The target is ferroxidase from Triparma.

Target sequence: MALQDGFDLLDESIPGIDCVFASGVLNVTLGKAGTWVINKQTPNKQIWWSSPVSGPLRFEWVEGEWRGTRDGVILRELLEEEVEDATGGKIEVEWDEIGS

Starting binder sequence: SSPFTVEELSEMISIASNFNDDLQSTIDSLESILKEMEKRGDDPKDVDKLDDIINDLEAVYLKVLVIIVKLEQMKAQN

Backbone model:
Amino acid sequence: MALQDGFDLLDESIPGIDCVFASGVLNVTLGKAGTWVINKQTPNKQIWWSSPVSGPLRFEWVEGEWRGTRDGVILRELLEEEVEDATGGKIEVEWDEIGS
Amino acid sequence: SSPFTVEELSEMISIASNFNDDLQSTIDSLESILKEMEKRGDDPKDVDKLDDIINDLEAVYLKVLVIIVKLEQMKAQN
């Protein structure tokens, strides 16, 4: 799980970060910033997302990227932006493992 | 120690999982309707309203899913 690996490294560096992947659900708590919940809906070929910043979103796989069904926002860019804003830390994640 | 037995936790997990199965089926049906509205060029305000409802239901689904994961963790510790 490339996303969990990136958050695990960040967890070691910044107190208050808690990352749990269980039963297909990635649950990331970033201290006082709140909790991100990411779940891959394999039968529908979607990712379901909840963020304290951007709220609930749905993503579809389009030409090599997970894109929001509503506005085309790229999941990788949104996650990196929200985590960077919340922690000051960058996540370097290989998105091929999520989208392939 | 947990205030619930393994059997009580299993029943809670089953109820919550069945709820989320039904909710997912509902979300899938509403998304199918949304795509038809978009295809036929329905009023964008109506499309946005349904899209908001679908997102709200997805948020409920995800909250219940987190609860199920916590219940499974409690059960595994007994």
């Amino acid at each position: 799980m490339a996303l969990q690996d990136g958050f695990d490294l960040l967890d070691e560096s910044i107190p208050g970060i808690d990352c749990v992947f269980a039963s297909g659900v990635l649950n990331v708590t970033l201290g006082k910033a709140g909790t991100w919940v990411i779940n891959k809906q394999t039968p529908n070929k979607q990712i379901w997302w909840s963020s304290p910043v951007s709220g609930p979103l749905r993503f579809e796989w389009v030409e090599g990227e997970w894109r929001g069904t509503r506005d085309g926002v790229i999941l990788r860019e949104l996650l990196e932006e929200e985590v960077e804003d919340a922690t000051g830390g960058k996540i370097e994640v290989e998105w091929d493992e999520i989208g392939s | 120690s947990s205030p619930f037995t393994v059997e009580e936790l299993s029943e809670m997990i089953s109820i919550a999982s069945n709820f989320n199965d039904d909710l997912q089926s509902t979300i899938d049906s509403l998304e199918s309707i949304l795509k038809e509205m978009e295809k036929r060029g329905d009023d964008p305000k109506d499309v946005d309203k349904l899209d908001d409802i679908i997102n709200d239901l997805e948020a409920v689904y995800l909250k219940v899913l987190v609860i199920i994961v916590k219940l499974e963790q409690m059960k595994a510790q007994n």

All structures and changes in binding described here come from computational prediction, not from laboratory measurement.

## Round 1: Q24M, I27E, D51Y

Against the target, the Q24M, I27E, D51Y form is predicted to perform far worse than the baseline, the best design so far and here the starting binder. Binder Met24 gives up glutamine's hydrogen bond to target Gln41, and Glu27 puts a charge against target Trp48, where isoleucine lay. Binder Tyr51 still touches target Arg70 but loses aspartate's salt bridges to it and Arg58. Any of these could contribute.

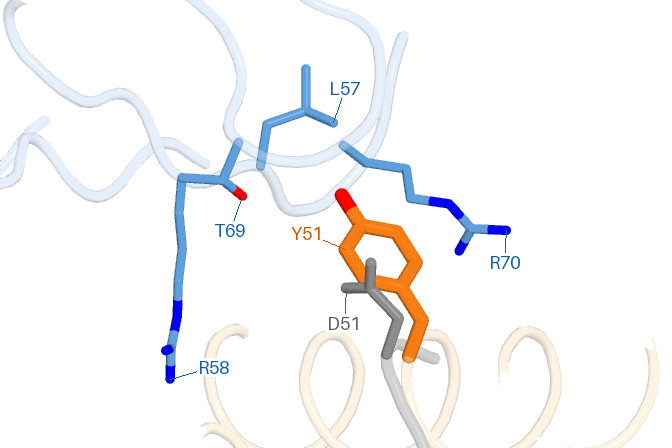
D51Y is shown with target Arg58 and Arg70, with the old side chain gray, the new one orange and target residues blue. Dashes in these pictures mark polar contacts in a single prediction; only those that persist from model to model count as bonds in the text.

## Round 2: Q24R, E58D, L65A

Predicted affinity after Q24R, E58D and L65A stands far below that of the baseline. The variant cannot be placed reliably, so only the old contacts offer clues. Binder Gln24 bonds to target Gln41, Glu58 lies against target Trp48 and bonds to the Trp49 backbone, and Leu65 covers target Val25 and Asn39. The shorter aspartate and alanine may fail to reach those partners.

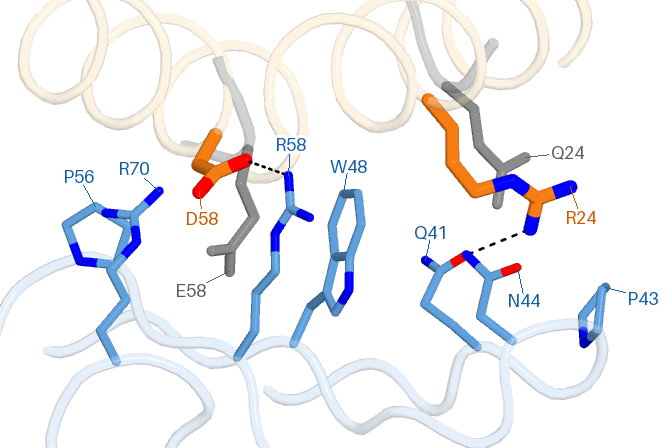
E58D and Q24R are shown with target Gln41, Trp48 and Arg58.

## Round 3: E31Q, D48E, L62V

Following E31Q, D48E and L62V, the binder is expected to bind more weakly. Binder Gln31 trades a salt bridge with target Arg58 for a hydrogen bond, while Glu48 keeps the salt bridge to target Arg70 but loses a backbone hydrogen bond. Binder Val62 retains leucine's contacts with target Val37 and Ser50 but misses Trp48 and Trp49, plausibly leaving a gap against the target's strands.

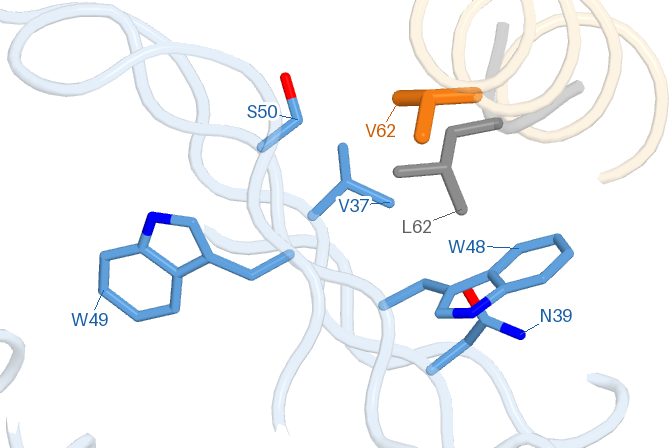
L62V is shown with target Val37, Trp48, Trp49 and Ser50.

## Round 4: Y61E

Y61E greatly weakens predicted affinity for the target. Binder Tyr61, in the second helix, rests its ring against target Trp48 and hydrogen-bonds to Gln41. No dependable complex emerges with glutamate. This lone substitution shows that the position matters, although the cause could be the lost ring, the lost bond or the added charge.

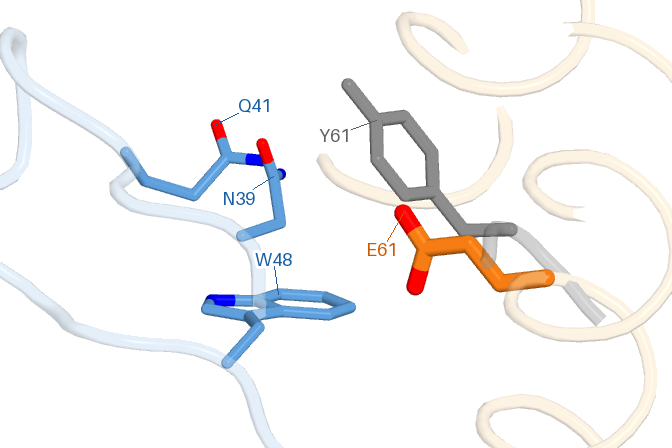
Y61E is shown with target Asn39, Gln41 and Trp48.

## Round 5: Q24W, L65N

Q24W with L65N makes modelled binding much weaker. The binding geometry becomes uncertain. Tryptophan adds bulk where binder Gln24 bonds to target Gln41, and asparagine puts a polar amide where binder Leu65 meets target Val25 and Asn39. These are the positions also changed in round 2, and their effects remain entangled.

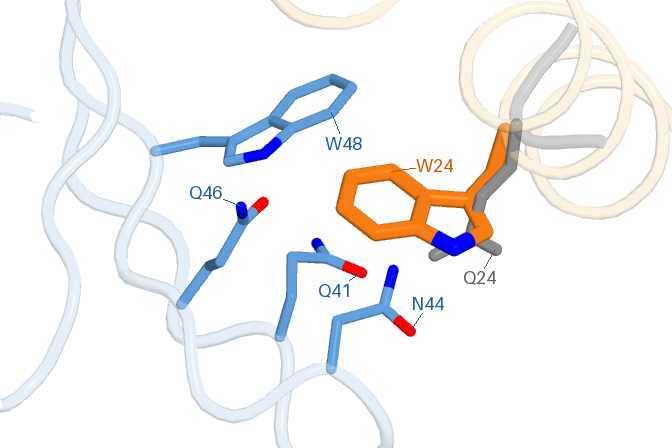
Q24W is shown with target Gln41, Asn44, Gln46 and Trp48.

## Round 6: E72K

With E72K, predicted binding is essentially untouched, and the baseline keeps Glu72. This residue, late in the binder's second helix, hydrogen-bonds to Ser23 in a target loop, whereas lysine only grazes the serine. Since even a charge reversal is tolerated, the bond probably contributes little.

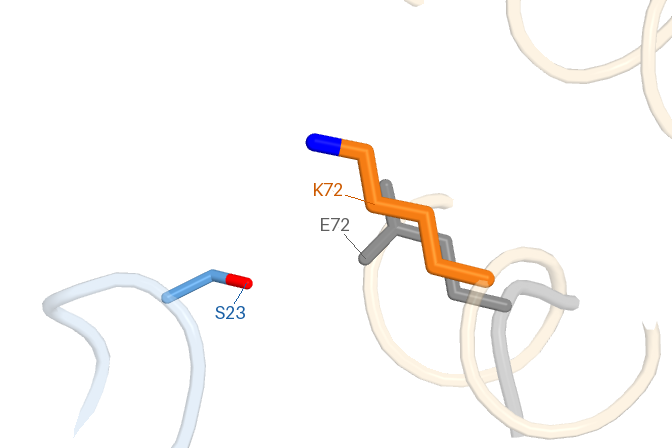
E72K is shown with target Ser23.

## Round 7: Y61Q

The Y61Q form is predicted to perform far worse against the target than the baseline. Again no trustworthy arrangement is found. Glutamine is neutral and can form hydrogen bonds, so charge alone is unlikely to explain round 4. Both substitutions remove the binder's aromatic ring from beside target Trp48.

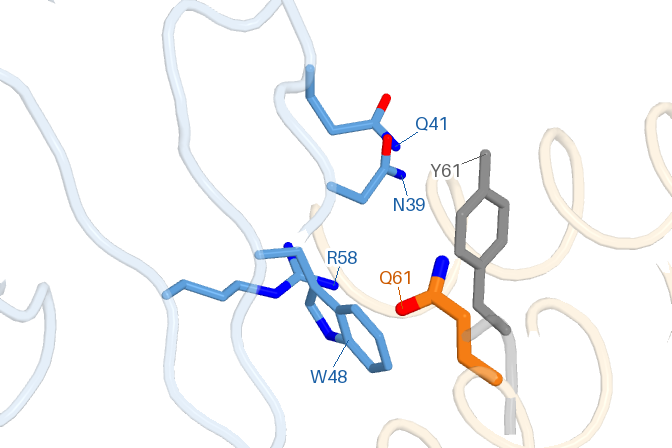
Y61Q is shown with target Asn39, Gln41 and Trp48.

## Round 8: E31H, D51G, E58W

Computed affinity after E31H, D51G and E58W falls far below the baseline's. The new contacts cannot be assigned. Binder Glu31 and Asp51 both pair with target Arg58, and neither replacement offers a negative charge. Glycine also tends to destabilize helices, while tryptophan at binder position 58 may crowd target Trp48.

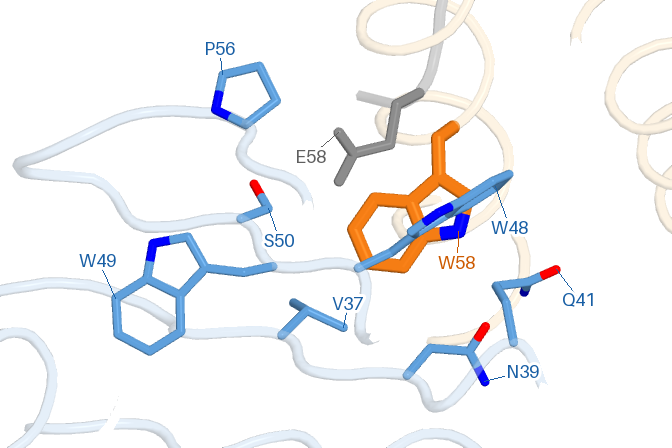
E58W is shown with target Trp48, Trp49 and Pro56.

## Round 9: D51N, E58D, Y61L

Following D51N, E58D and Y61L, the binder is predicted to bind much more weakly. Its placement is unresolved. Binder Asn51 lacks the charge that pairs with target Arg58 and Arg70, Asp58 has less reach toward the target Trp49 backbone, and Leu61 offers target Trp48 no ring. With these changes combined, leucine's own suitability stays unknown.

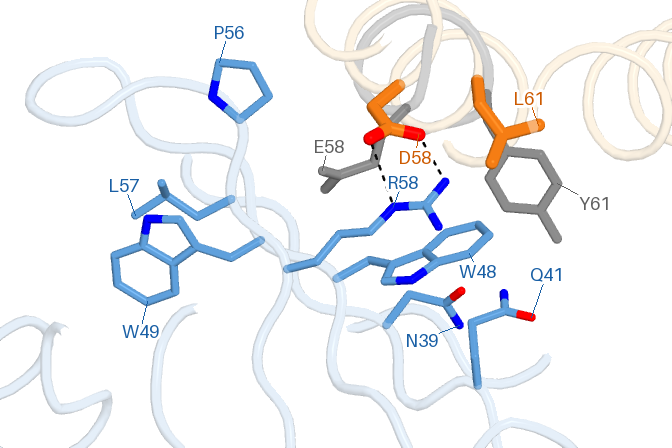
E58D and Y61L are shown with target Gln41, Trp48, Trp49 and Arg58.

## Round 10: D28Q

D28Q improves predicted affinity and enters the baseline. Asp28, in the binder's first helix, hydrogen-bonds to Asn44 in a target loop, while glutamine only brushes it. The contacts do not explain the gain. Removing a negative charge or supplying a better helix former might help.

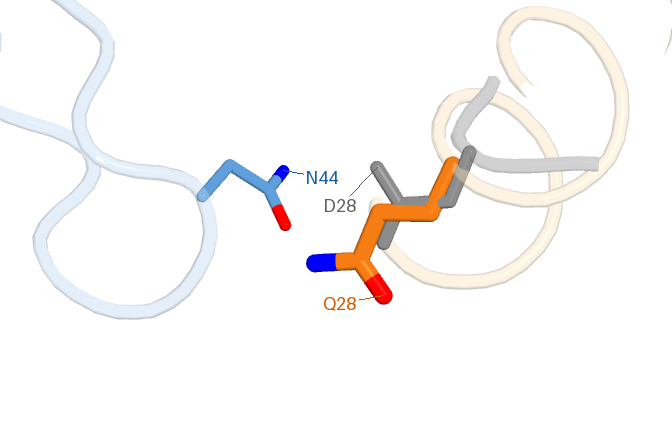
D28Q is shown with target Asn44.

## Round 11: E58D

E58D alone makes predicted binding much weaker. Binder Asp58 forms a salt bridge with target Arg58 but abandons glutamate's contact with Trp48 and its bond to the Trp49 backbone. The binder's Glu31 and Lys35 also lose their links to target Gln46 and Glu60, respectively. The new ion pair apparently cannot compensate, and this substitution could account for much of the loss in rounds 2 and 9.

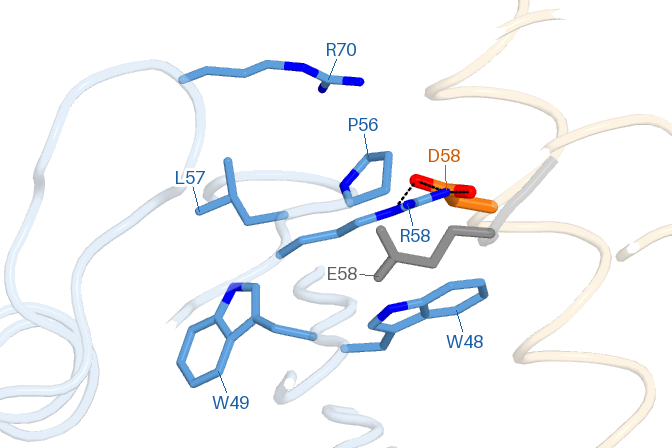
E58D is shown with target Trp48, Trp49 and Arg58.

## Round 12: E31I, D52E

With E31I and D52E, binding is expected to improve, and both join the baseline. Binder Ile31 lies against target Arg58, giving up glutamate's salt bridge there and its bond to Gln46, but also removing a negative charge near target Glu60. That relief may help. Binder Glu52 scarcely reaches target Arg70, aspartate's former salt bridge partner.

Nearby, binder Gln24 gains contact with target Trp48, binder Gln28 bonds to target Gln46, and binder Tyr61 loses its bond to target Gln41. Neither substitution can be credited alone.

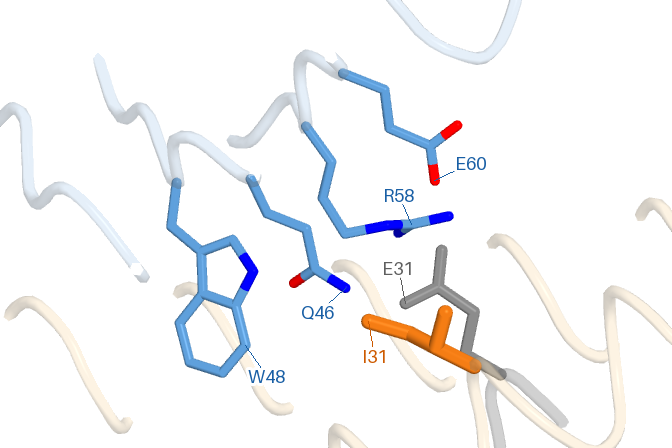
E31I is shown with target Gln46, Arg58 and Glu60.

## Round 13: Q24D, Y61W

Against the target, the Q24D, Y61W form is modelled as far worse than the baseline. No bound position is well supported. Binder Gln24 and Tyr61 both touch target Trp48. Aspartate may be too short to maintain that contact and the bond to target Gln41, while tryptophan, though aromatic, may be too large.

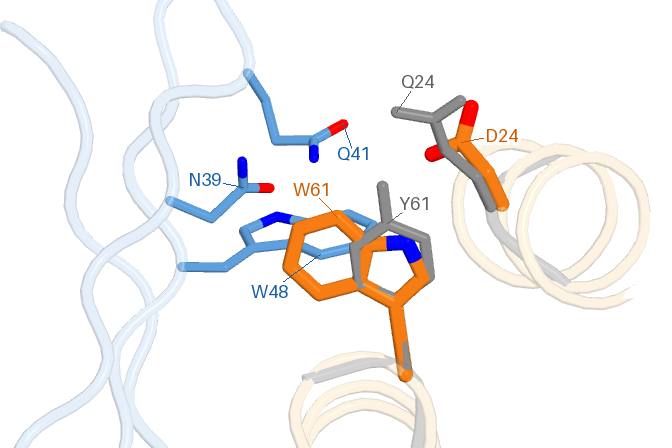
Q24D and Y61W are shown with target Asn39, Gln41 and Trp48, with the variant laid onto the earlier design's pose.

## Round 14: Y61F

Predicted affinity after Y61F stands about level with that of the baseline, which retains tyrosine. Binder Phe61 meets target Trp48 just as tyrosine does. Set beside the glutamate and glutamine results, this suggests that the ring is what counts. The hydroxyl appears dispensable, at least in this baseline, where it already lacks its bond to target Gln41.

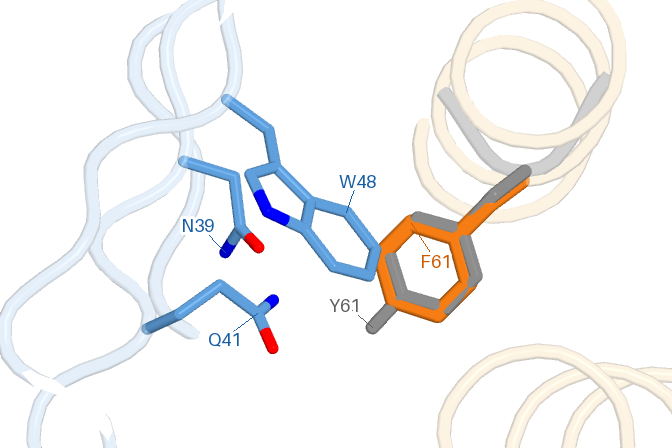
Y61F is shown with target Asn39, Gln41 and Trp48.

## Round 15: Q24K, Q28L

Following Q24K and Q28L, the binder is expected to bind much more weakly. Binder Lys24 preserves the hydrogen bond to target Gln41 but loses contact with Trp48. Binder Leu28 stays against target Asn44 but cannot make the bonds that glutamine now forms with Gln41 and Gln46. Farther away, binder Val69 leaves target Ala22, hinting at a shift in the fit.

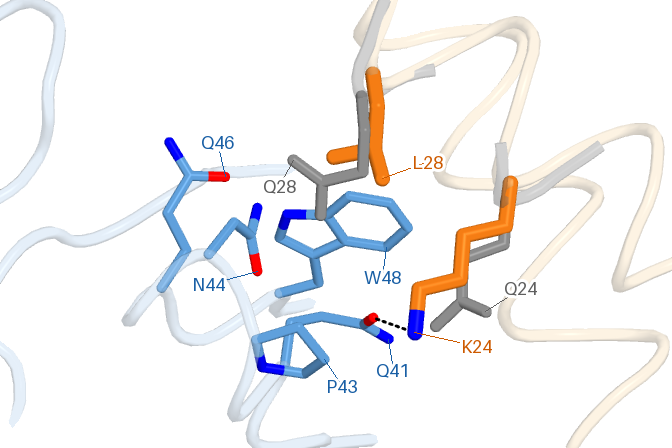
Q28L and Q24K are shown with target Gln41, Asn44, Gln46 and Trp48.

## Round 16: E11V, Q28L, E58V

Together, E11V, Q28L and E58V improve predicted affinity, and all three enter the baseline. Binder position 11 has no lasting target contact before or after. Leu28 again exchanges hydrogen bonds for simple contact with target Asn44. Binder Val58 loses the bond to the target Trp49 backbone but nestles against Trp48 and Arg58, and binder Tyr61 regains its bond to target Gln41.

Valine keeps the tryptophan contact that aspartate lost, so a nonpolar surface may suit this spot, although its effect is not isolated. Leucine's acceptance here also casts suspicion on Lys24 in round 15.

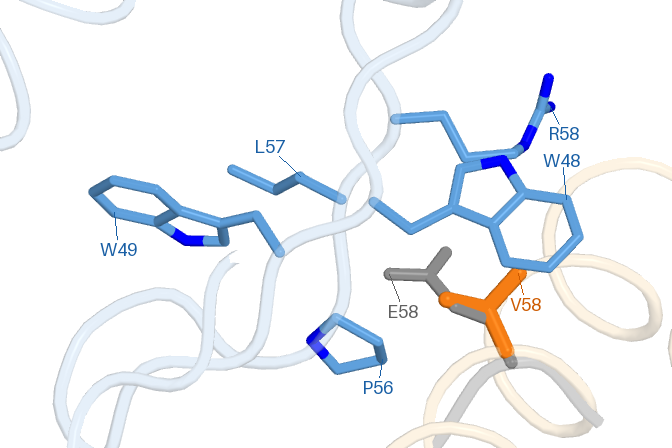
E58V is shown with target Trp48, Trp49 and Arg58.

## Round 17: V58I, L62E, E72M

V58I, L62E and E72M make computed binding much weaker. Binder Ile58 keeps valine's partners, and Met72 loses the bond to target Ser23, which seemed expendable in round 6. The likeliest cause is binder Glu62, which loses contact with target Trp49 and brings a charge against Val37 and Trp48, where shedding water would be costly.

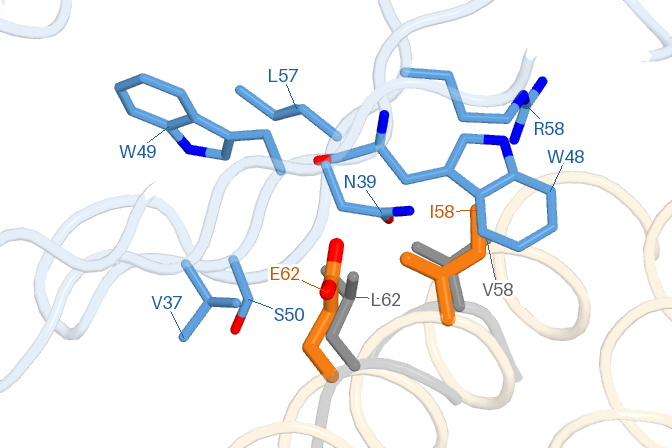
L62E and V58I are shown with target Val37, Trp48, Trp49, Ser50 and Arg58.

## Round 18: D51E, N55D, L62Q

With D51E, N55D and L62Q, predicted binding is severely compromised. Binder Glu51 keeps only the salt bridge to target Arg58, while Asp55 pairs with both Arg58 and Arg70 but leaves target Pro56. Binder Gln62 bonds to target Asn39 and the backbones of Val37 and Trp48, yet loses Trp49. The added polar interactions may be a poor exchange for leucine's nonpolar fit, though the other substitutions could share responsibility.

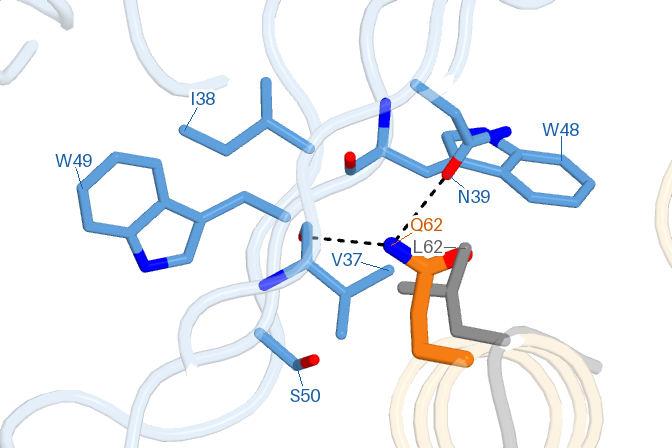
L62Q is shown with target Val37, Asn39, Trp48 and Trp49.

## Round 19: K35L, V58W

The K35L, V58W form is predicted to perform far worse against the target than the baseline. It yields no convincing complex. Binder Leu35 cannot make lysine's salt bridge to target Glu60, and tryptophan may overfill the space that binder Val58 occupies beside target Trp48 and Arg58. As in round 8, the bulky residue is not tested alone.

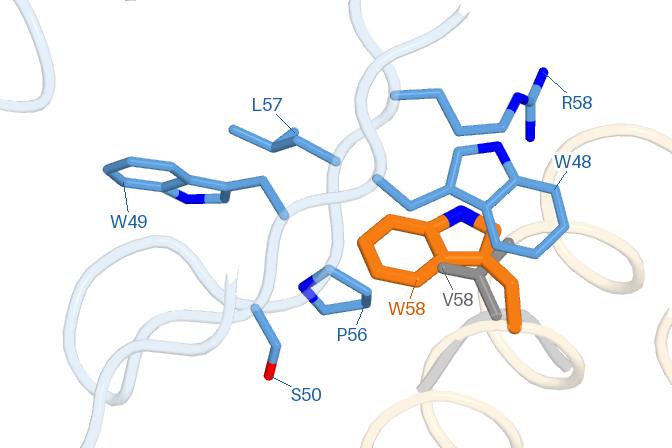
V58W is shown with target Trp48, Trp49 and Arg58.

## What the target wants

The best design is the baseline from round 16, which differs from the start by E11V, D28L, E31I, D52E and E58V. It is predicted to bind far better than the starting binder, with a confidently modelled interface.

Final binder sequence: SSPFTVEELSVMISIASNFNDDLQSTILSLISILKEMEKRGDDPKDVDKLDEIINDLVAVYLKVLVIIVKLEQMKAQN

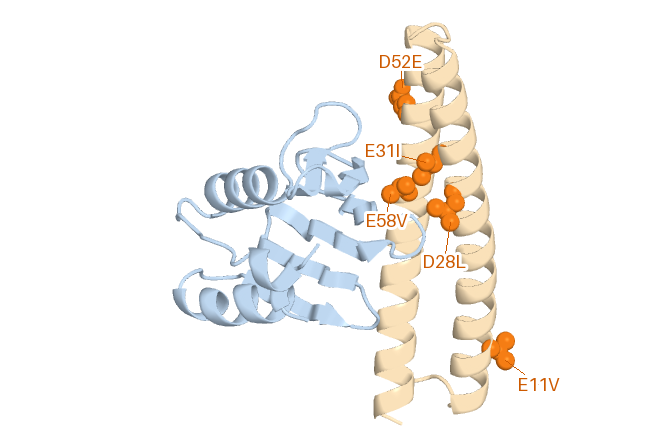
The final complex is shown with the target pale blue, the binder pale orange and the side chains that differ from the start as orange spheres.

The predictions favor a closely fitted, largely nonpolar surface around target Trp48. Binder position 61 needs a ring, with tyrosine or phenylalanine serving. Valine suits binder position 58, and leucine at 62 spans target Val37, Trp48, Trp49 and Ser50. Binder Gln24, Ile27 and Leu65 also appear worth keeping, although they were only replaced in combinations.

Around this center, the favored design keeps binder Asp48 and Asp51 facing target Arg70, Asp51 and Asn55 engaging target Arg58, and binder Lys35 opposite target Glu60. Uncharged residues are favored at binder positions 28 and 31, the latter inferred from a paired substitution, while position 72 tolerates a charge reversal.

The clearest substitutions to avoid in the binder are glutamate or glutamine at 61 and aspartate at 58. Combined substitutions also argue against tryptophan at 58 and smaller or polar residues at 62 and 65. In these predictions, extra hydrogen bonds and salt bridges do not make up for a poorer fit against the target's strands.